# Reading an antibody interface on a Roadblock/LAMTOR2 protein

The starting design is an antibody Fv that sits against a mostly helical patch of a Roadblock/LAMTOR2 domain-containing protein from Panagrolaimidae. The structures and binding effects described here may be plausible, but they are computed, not measured.

Target sequence: MGVGIHQALRRILHMNQDIHSILITDKDGVPVVTAGEAVRNIATLTSSYATALDQSSKLNLGTPKFWTFTYDAQQMVVFARPPFVVYIMAAPKANNGALCSLLDSHLKPILDECESIHRQVVGEVSV

Starting design: VH: QITLKESGPTLVKPTQTLTLTCTFSGFSLSRAVVEVSWIRQPPGKALEWLASIFGFGLKLYNPSLKSRLTVTKDTSKNQVVLTMTNMDPVDTATYYCARAGDYGFDYWGQGTLVTVSS VL: DIQMTQSPSSLSTSVGDRVTITCRASQDIGDLLAWYQQKPGKAPKLLIYDADKLQSGVASRFSGSGSGTDFTFTISSLQPEDVATYFCQQNYGTSLTFGQGTKLEIK

Numbering is sequential along each chain. Binder residues carry a VH or VL label, and unlabelled residues belong to the target.

VH spans two stretches of the target, roughly V3 to M15 and H106 to E113. VH R31 forms a salt bridge with E113, VH E35 forms one with R11, and VH D102 hydrogen-bonds to the backbone from G4 to Q7. VL lies along Q7, R10, R11, H14 and M15. Each round modifies the baseline, the best design so far.

## CDR-H3 and the surrounding loops

Q: What happens with VH R to A at position 31, VH D to E at position 102 and VL L to E at position 96?

A: The modelled interaction gets much weaker, and no reliable pose emerges. Alanine cannot keep the E113 salt bridge, VH E102 lengthens a backbone-binding side chain, and VL E96 replaces a leucine resting on R11. Their effects cannot be separated.

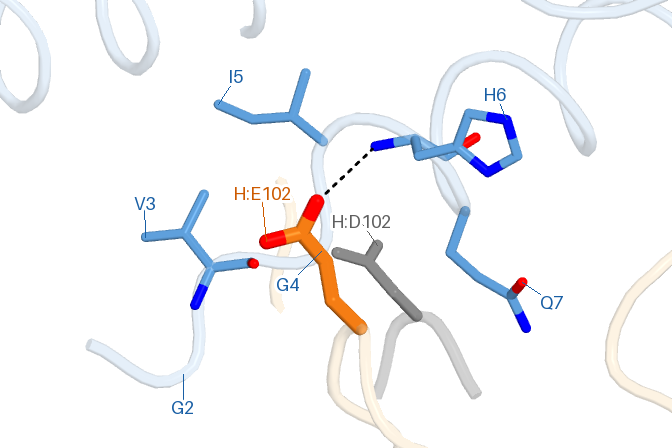
VH D to E at position 102 near target G2 to Q7, with the old side chain gray, the new one orange and target residues blue. Dashes in these pictures mark polar contacts in a single prediction; the text follows the consensus of the predictions, so the two can differ.

Q: What about VH L to V at position 60, with VL G to D at position 93 and T to Q at position 94?

A: This set underperforms in silico. VL Q94 trades M15 for H14 and a backbone hydrogen bond to R11. However, the shorter VH V60 only grazes R11, and VL D93 finds no lasting partner. Looser packing around R11 may contribute.

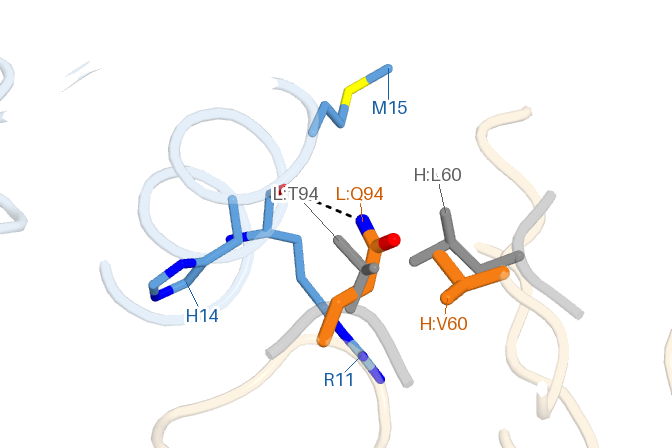
VL T to Q at position 94 and VH L to V at position 60, with target R11, H14 and M15.

Q: How does VH D to I at position 102 fare alone?

A: It is strongly disfavored by the calculation, and its placement is uncertain. Aspartate probably caps the start of the target helix, where exposed backbone NH groups welcome a negatively charged acceptor. Isoleucine's side chain cannot accept hydrogen bonds.

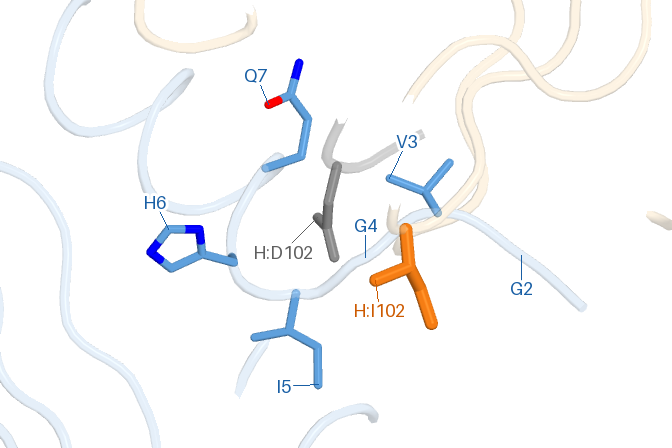
VH D to I at position 102, with target G2 to Q7.

Q: What if VH takes R to K at position 31, and VL takes L to W at position 32 and T to K at position 94?

A: Predicted binding is about the same, so the baseline stays. VH K31 loses the E113 salt bridge, VL K94 leaves M15, and VH D102 drops its bond to Q7. Possibly in compensation, VL W32 reaches H14, VH Y103 meets H6, and VL D50 pairs with R10.

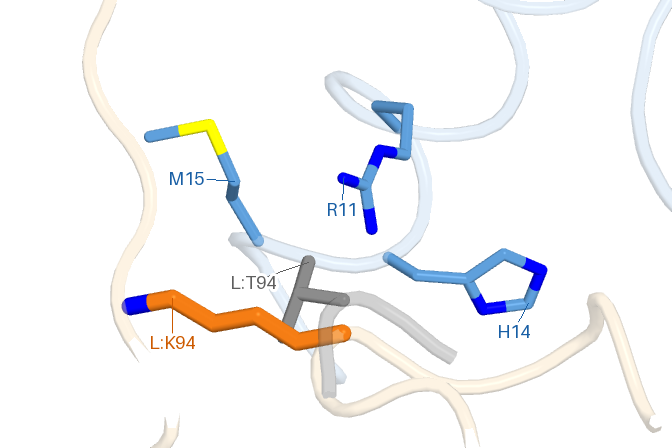
VL T to K at position 94, with target R11, H14 and M15.

Q: And VH D to R at position 102?

A: This is predicted to weaken binding greatly. There is no dependable pose to inspect, but a long, positive side chain is a poor chemical match for the backbone NH groups that aspartate appears to cap.

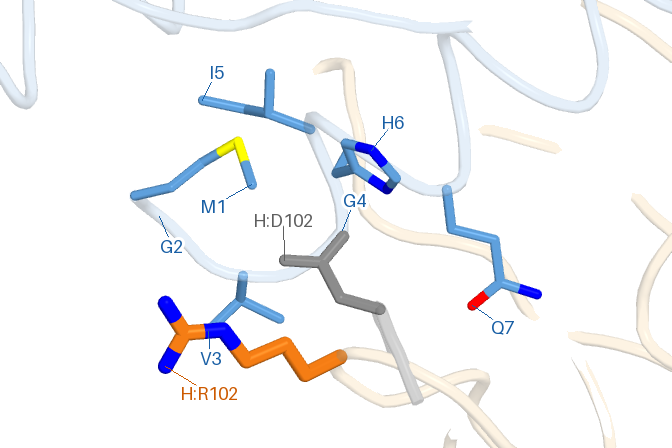
VH D to R at position 102, with target M1 to Q7.

Q: Next door, what does VH G to F at position 101 do?

A: It underperforms badly in silico and cannot be placed with confidence. The glycine only brushes V3 and Q7. A large ring might crowd the target or reshape CDR-H3.

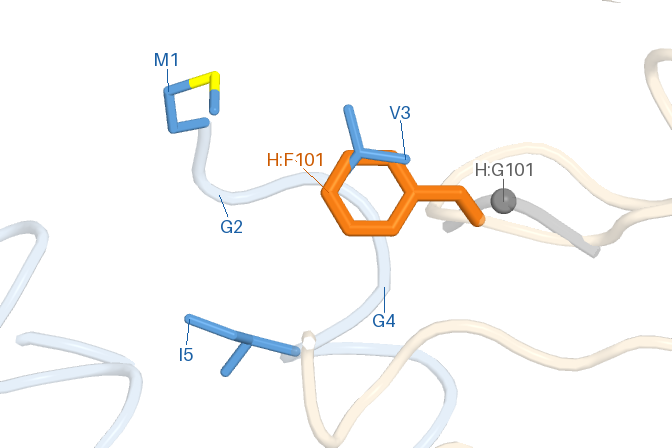
VH G to F at position 101, laid onto the earlier design's pose, with target M1 to I5.

## Around target R10, R11 and H14

Q: What follows from VL L to P at position 32 and Y to R at position 92?

A: The calculation sees little difference, and neither change is kept. VL P32 largely withdraws from R10, while VL R92 stays against H14 without the earlier backbone hydrogen bond. This edge seems fairly tolerant.

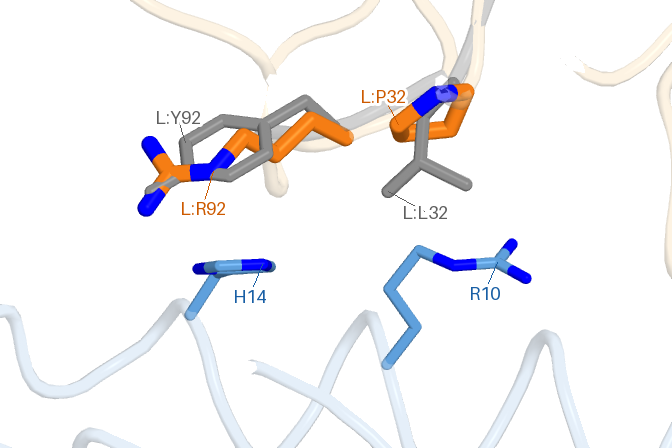
VL Y to R at position 92 and L to P at position 32, with target R10 and H14.

Q: In CDR-H2, what about VH L to G at position 60?

A: The modelled interaction gets weaker, with the pose left in doubt. Leucine lies against R11, whose long carbon stem offers a nonpolar surface. Glycine presumably gives up that packing and may also loosen the backbone.

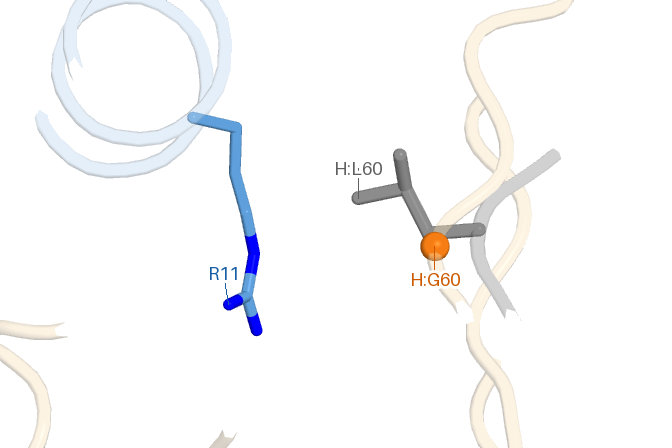
VH L to G at position 60, with target R11.

Q: How do VH E to D at position 35 and F to D at position 54 fare?

A: The pair is heavily disfavored by the calculation and yields no trustworthy pose. Extra acid near R11 sounds attractive, but the shorter VH D35 may miss the salt bridge, and VH D54 removes a ring that covers A8 and R11.

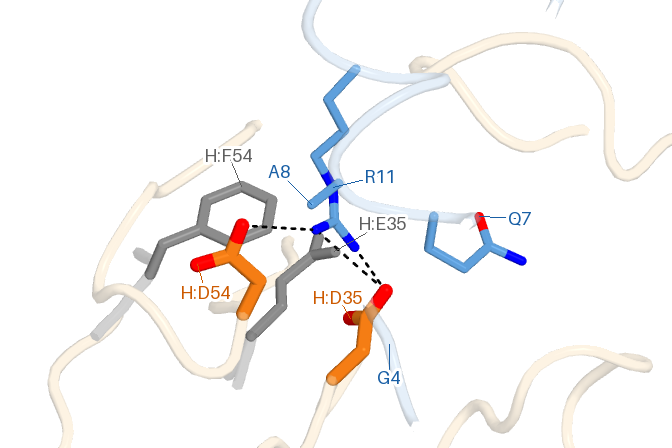
VH E to D at position 35 and F to D at position 54, with target G4, Q7, A8 and R11.

Q: In CDR-L3, what does VL T to Y at position 94 do?

A: It is predicted to strengthen binding and becomes the baseline. VL Y94 keeps the M15 contact, adds H14 and makes a backbone hydrogen bond to R11. The broad ring plausibly covers this end of the helix more fully than threonine does.

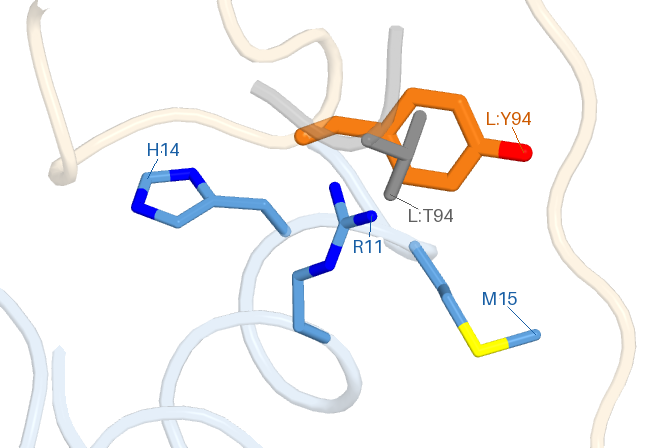
VL T to Y at position 94, with target R11, H14 and M15.

Q: What about VH F to Y at position 54 and G to V at position 101, plus VL L to Y at position 32?

A: The combination outperforms the baseline in silico, and all three changes carry forward. VH Y54 keeps R11 but leaves A8, VH V101 skims V3 and G4, and VL Y32 stays on R10. Elsewhere, VH F56 gains I110, VH V33 loses A8, and VH D102 loses its G4 packing and H6 bond. The Fv may be settling differently, but no single change can take the credit.

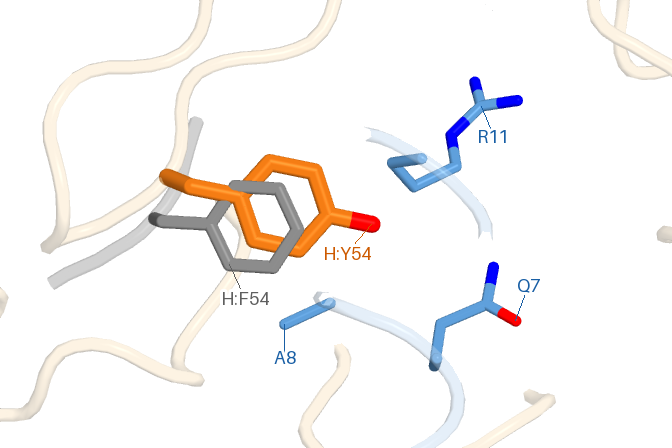
VH F to Y at position 54, with target Q7, A8 and R11.

Q: What if VH takes L to D at position 60, and VL takes N to T at position 91 and G to S at position 93?

A: The modelled interaction gets far weaker, with no clear pose. In the baseline, VH L60 nestles against R11 and M15, VL N91 hydrogen-bonds to Q7 and R10, and the VL G93 backbone binds R11. Charge beside the methionine or a distorted CDR-L3 could be responsible.

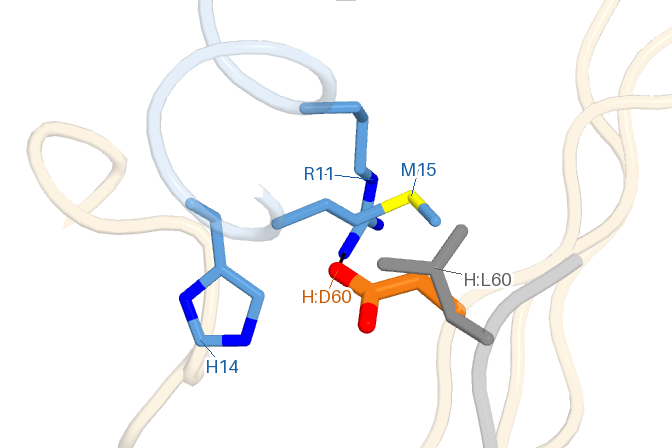
VH L to D at position 60, with target R11, H14 and M15.

Q: How does VL Y to N at position 94 compare?

A: It comes out about level in silico, so tyrosine stays. Asparagine gives up M15 but lies against R11 and H14 and hydrogen-bonds to the R11 backbone. VL N91 also gains a bond to R11. Polar contacts seem able to stand in for the ring.

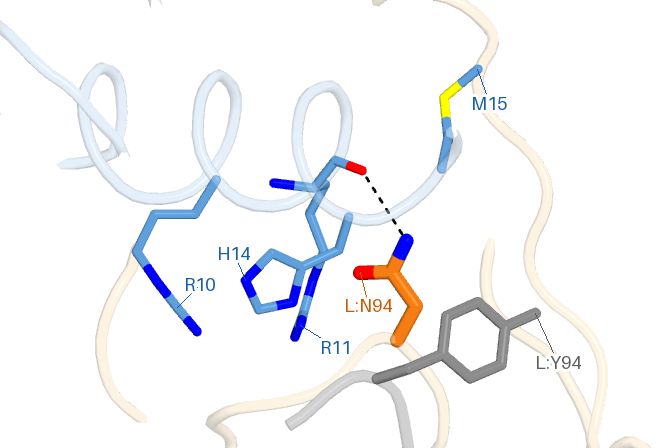
VL Y to N at position 94, with target R10, R11, H14 and M15.

## The flanks: CDR-H1 and the VL loops

Q: What happens with VH A to L at position 32 and VL Y to D at position 32?

A: Together they are predicted to weaken binding sharply. VH A32 fits against P109 and I110 with a backbone hydrogen bond to E113, whereas leucine holds no consistent contact, perhaps for lack of room. VL D32 hardly reaches R10 despite its opposite charge. Either loss could matter.

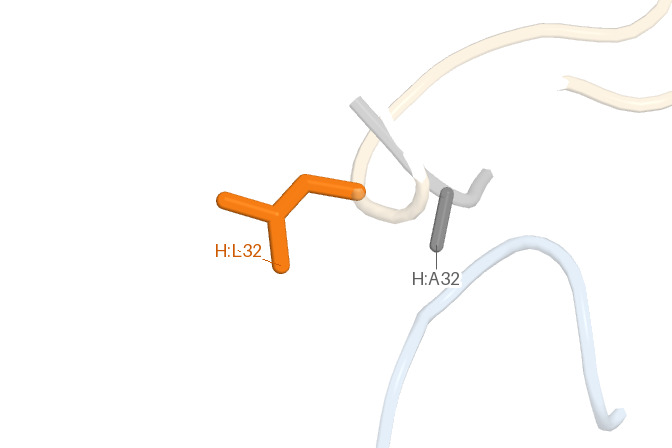
VH A to L at position 32, with the old binder laid onto the new pose and no target residue close enough to draw.

Q: What about VH R to N at position 31 and K to T at position 59, plus VL Y to T at position 94?

A: This set underperforms by a wide margin in silico. The E113 salt bridge disappears, as does the faint touch of VH K59 on M15. VL T94 keeps H14 and M15 but loses the bond to R11, and VH L60 slips off R11. New contacts from VH D102 to G4 and from VL N91 to Q7 and R11 apparently do not compensate.

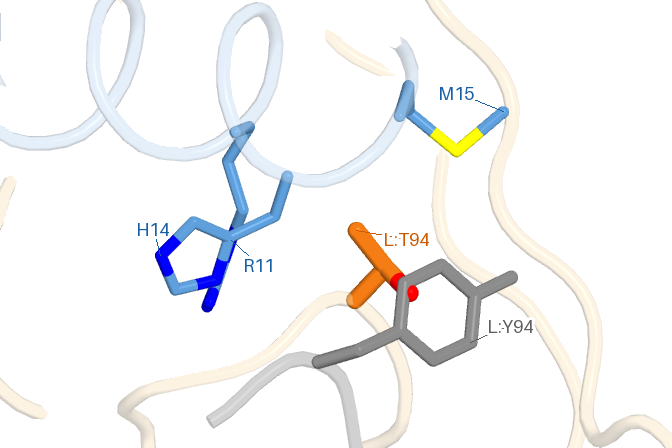
VL Y to T at position 94, with target R11, H14 and M15.

Q: How do VL D to K at position 31 and Y to Q at position 92 fare?

A: The pair is favored by the calculation and joins the baseline. The contacts do not explain why. Neither residue at VL position 31 steadily engages the target, and VL Q92 makes the same backbone hydrogen bonds to R10 and H14 as the tyrosine.

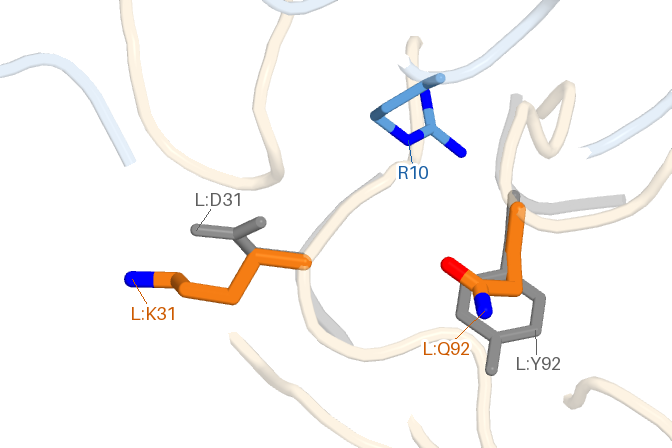
VL Y to Q at position 92 and D to K at position 31, with target R10.

Q: What does VL Y to H at position 94 do?

A: The modelled interaction gets weaker, and tyrosine remains. Histidine retains H14 and the R11 bond but loses M15, while VL Q92 loses its bond to R10. Since asparagine leaves M15 without a clear penalty, the difference may be that histidine adds nothing in return.

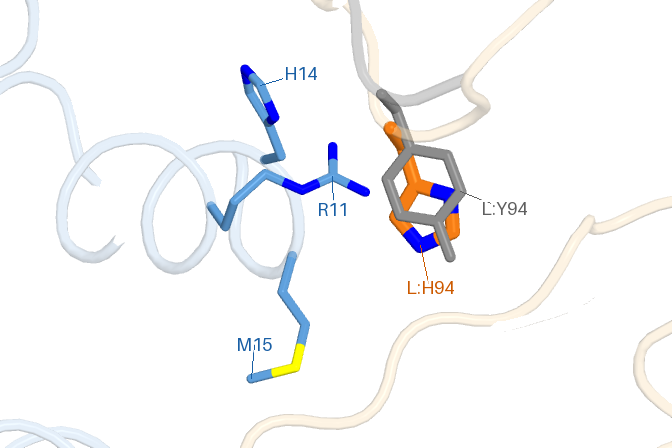
VL Y to H at position 94, with target R11, H14 and M15.

## The whole interface

The best design comes from round 16. It far outperforms the start in silico and has a confidently predicted interface. It carries VH Y54 and V101, together with VL K31, Y32, Q92 and Y94.

Final design: VH: QITLKESGPTLVKPTQTLTLTCTFSGFSLSRAVVEVSWIRQPPGKALEWLASIYGFGLKLYNPSLKSRLTVTKDTSKNQVVLTMTNMDPVDTATYYCARAVDYGFDYWGQGTLVTVSS VL: DIQMTQSPSSLSTSVGDRVTITCRASQDIGKYLAWYQQKPGKAPKLLIYDADKLQSGVASRFSGSGSGTDFTFTISSLQPEDVATYFCQQNQGYSLTFGQGTKLEIK

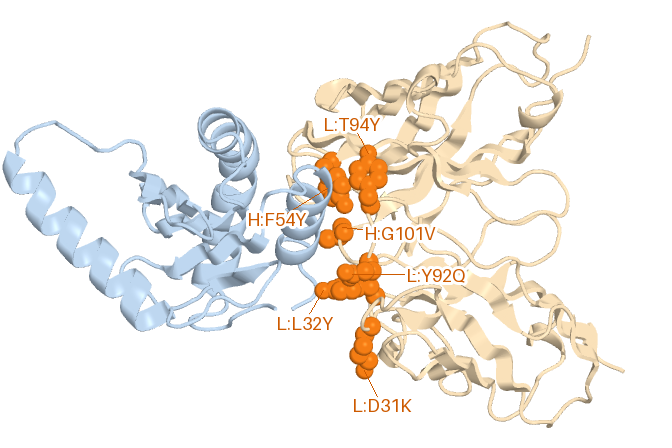
The final complex, with the target pale blue, the binder pale orange and side chains that differ from the start as orange spheres.

What does this target want? Along R10 to M15, the predictions favor aromatic and nonpolar cover from VH Y54, L58 and L60 and from VL Y32 and Y94, with asparagine a comparable option at VL position 94. Backbone hydrogen bonds from VL positions 91 to 94 line this helix, while VL N91 and VH Y103 bond to Q7 and H6, respectively. On the H106 to E113 side, the favored design uses the ring of VH F56, compact VH A32 and V33, and positive VH R31 opposite E113.

The predictions also favor keeping VH D102. Every tested replacement fares much worse in the starting design, although this aspartate is not among the final design's main contacts. They argue against phenylalanine at VH position 101, where valine is accommodated, as well as glycine at VH position 60 and histidine at VL position 94. More tentatively, since these changes come in combinations, they discourage bulk at VH position 32 and acids in place of the side chains that lie against R10 and R11.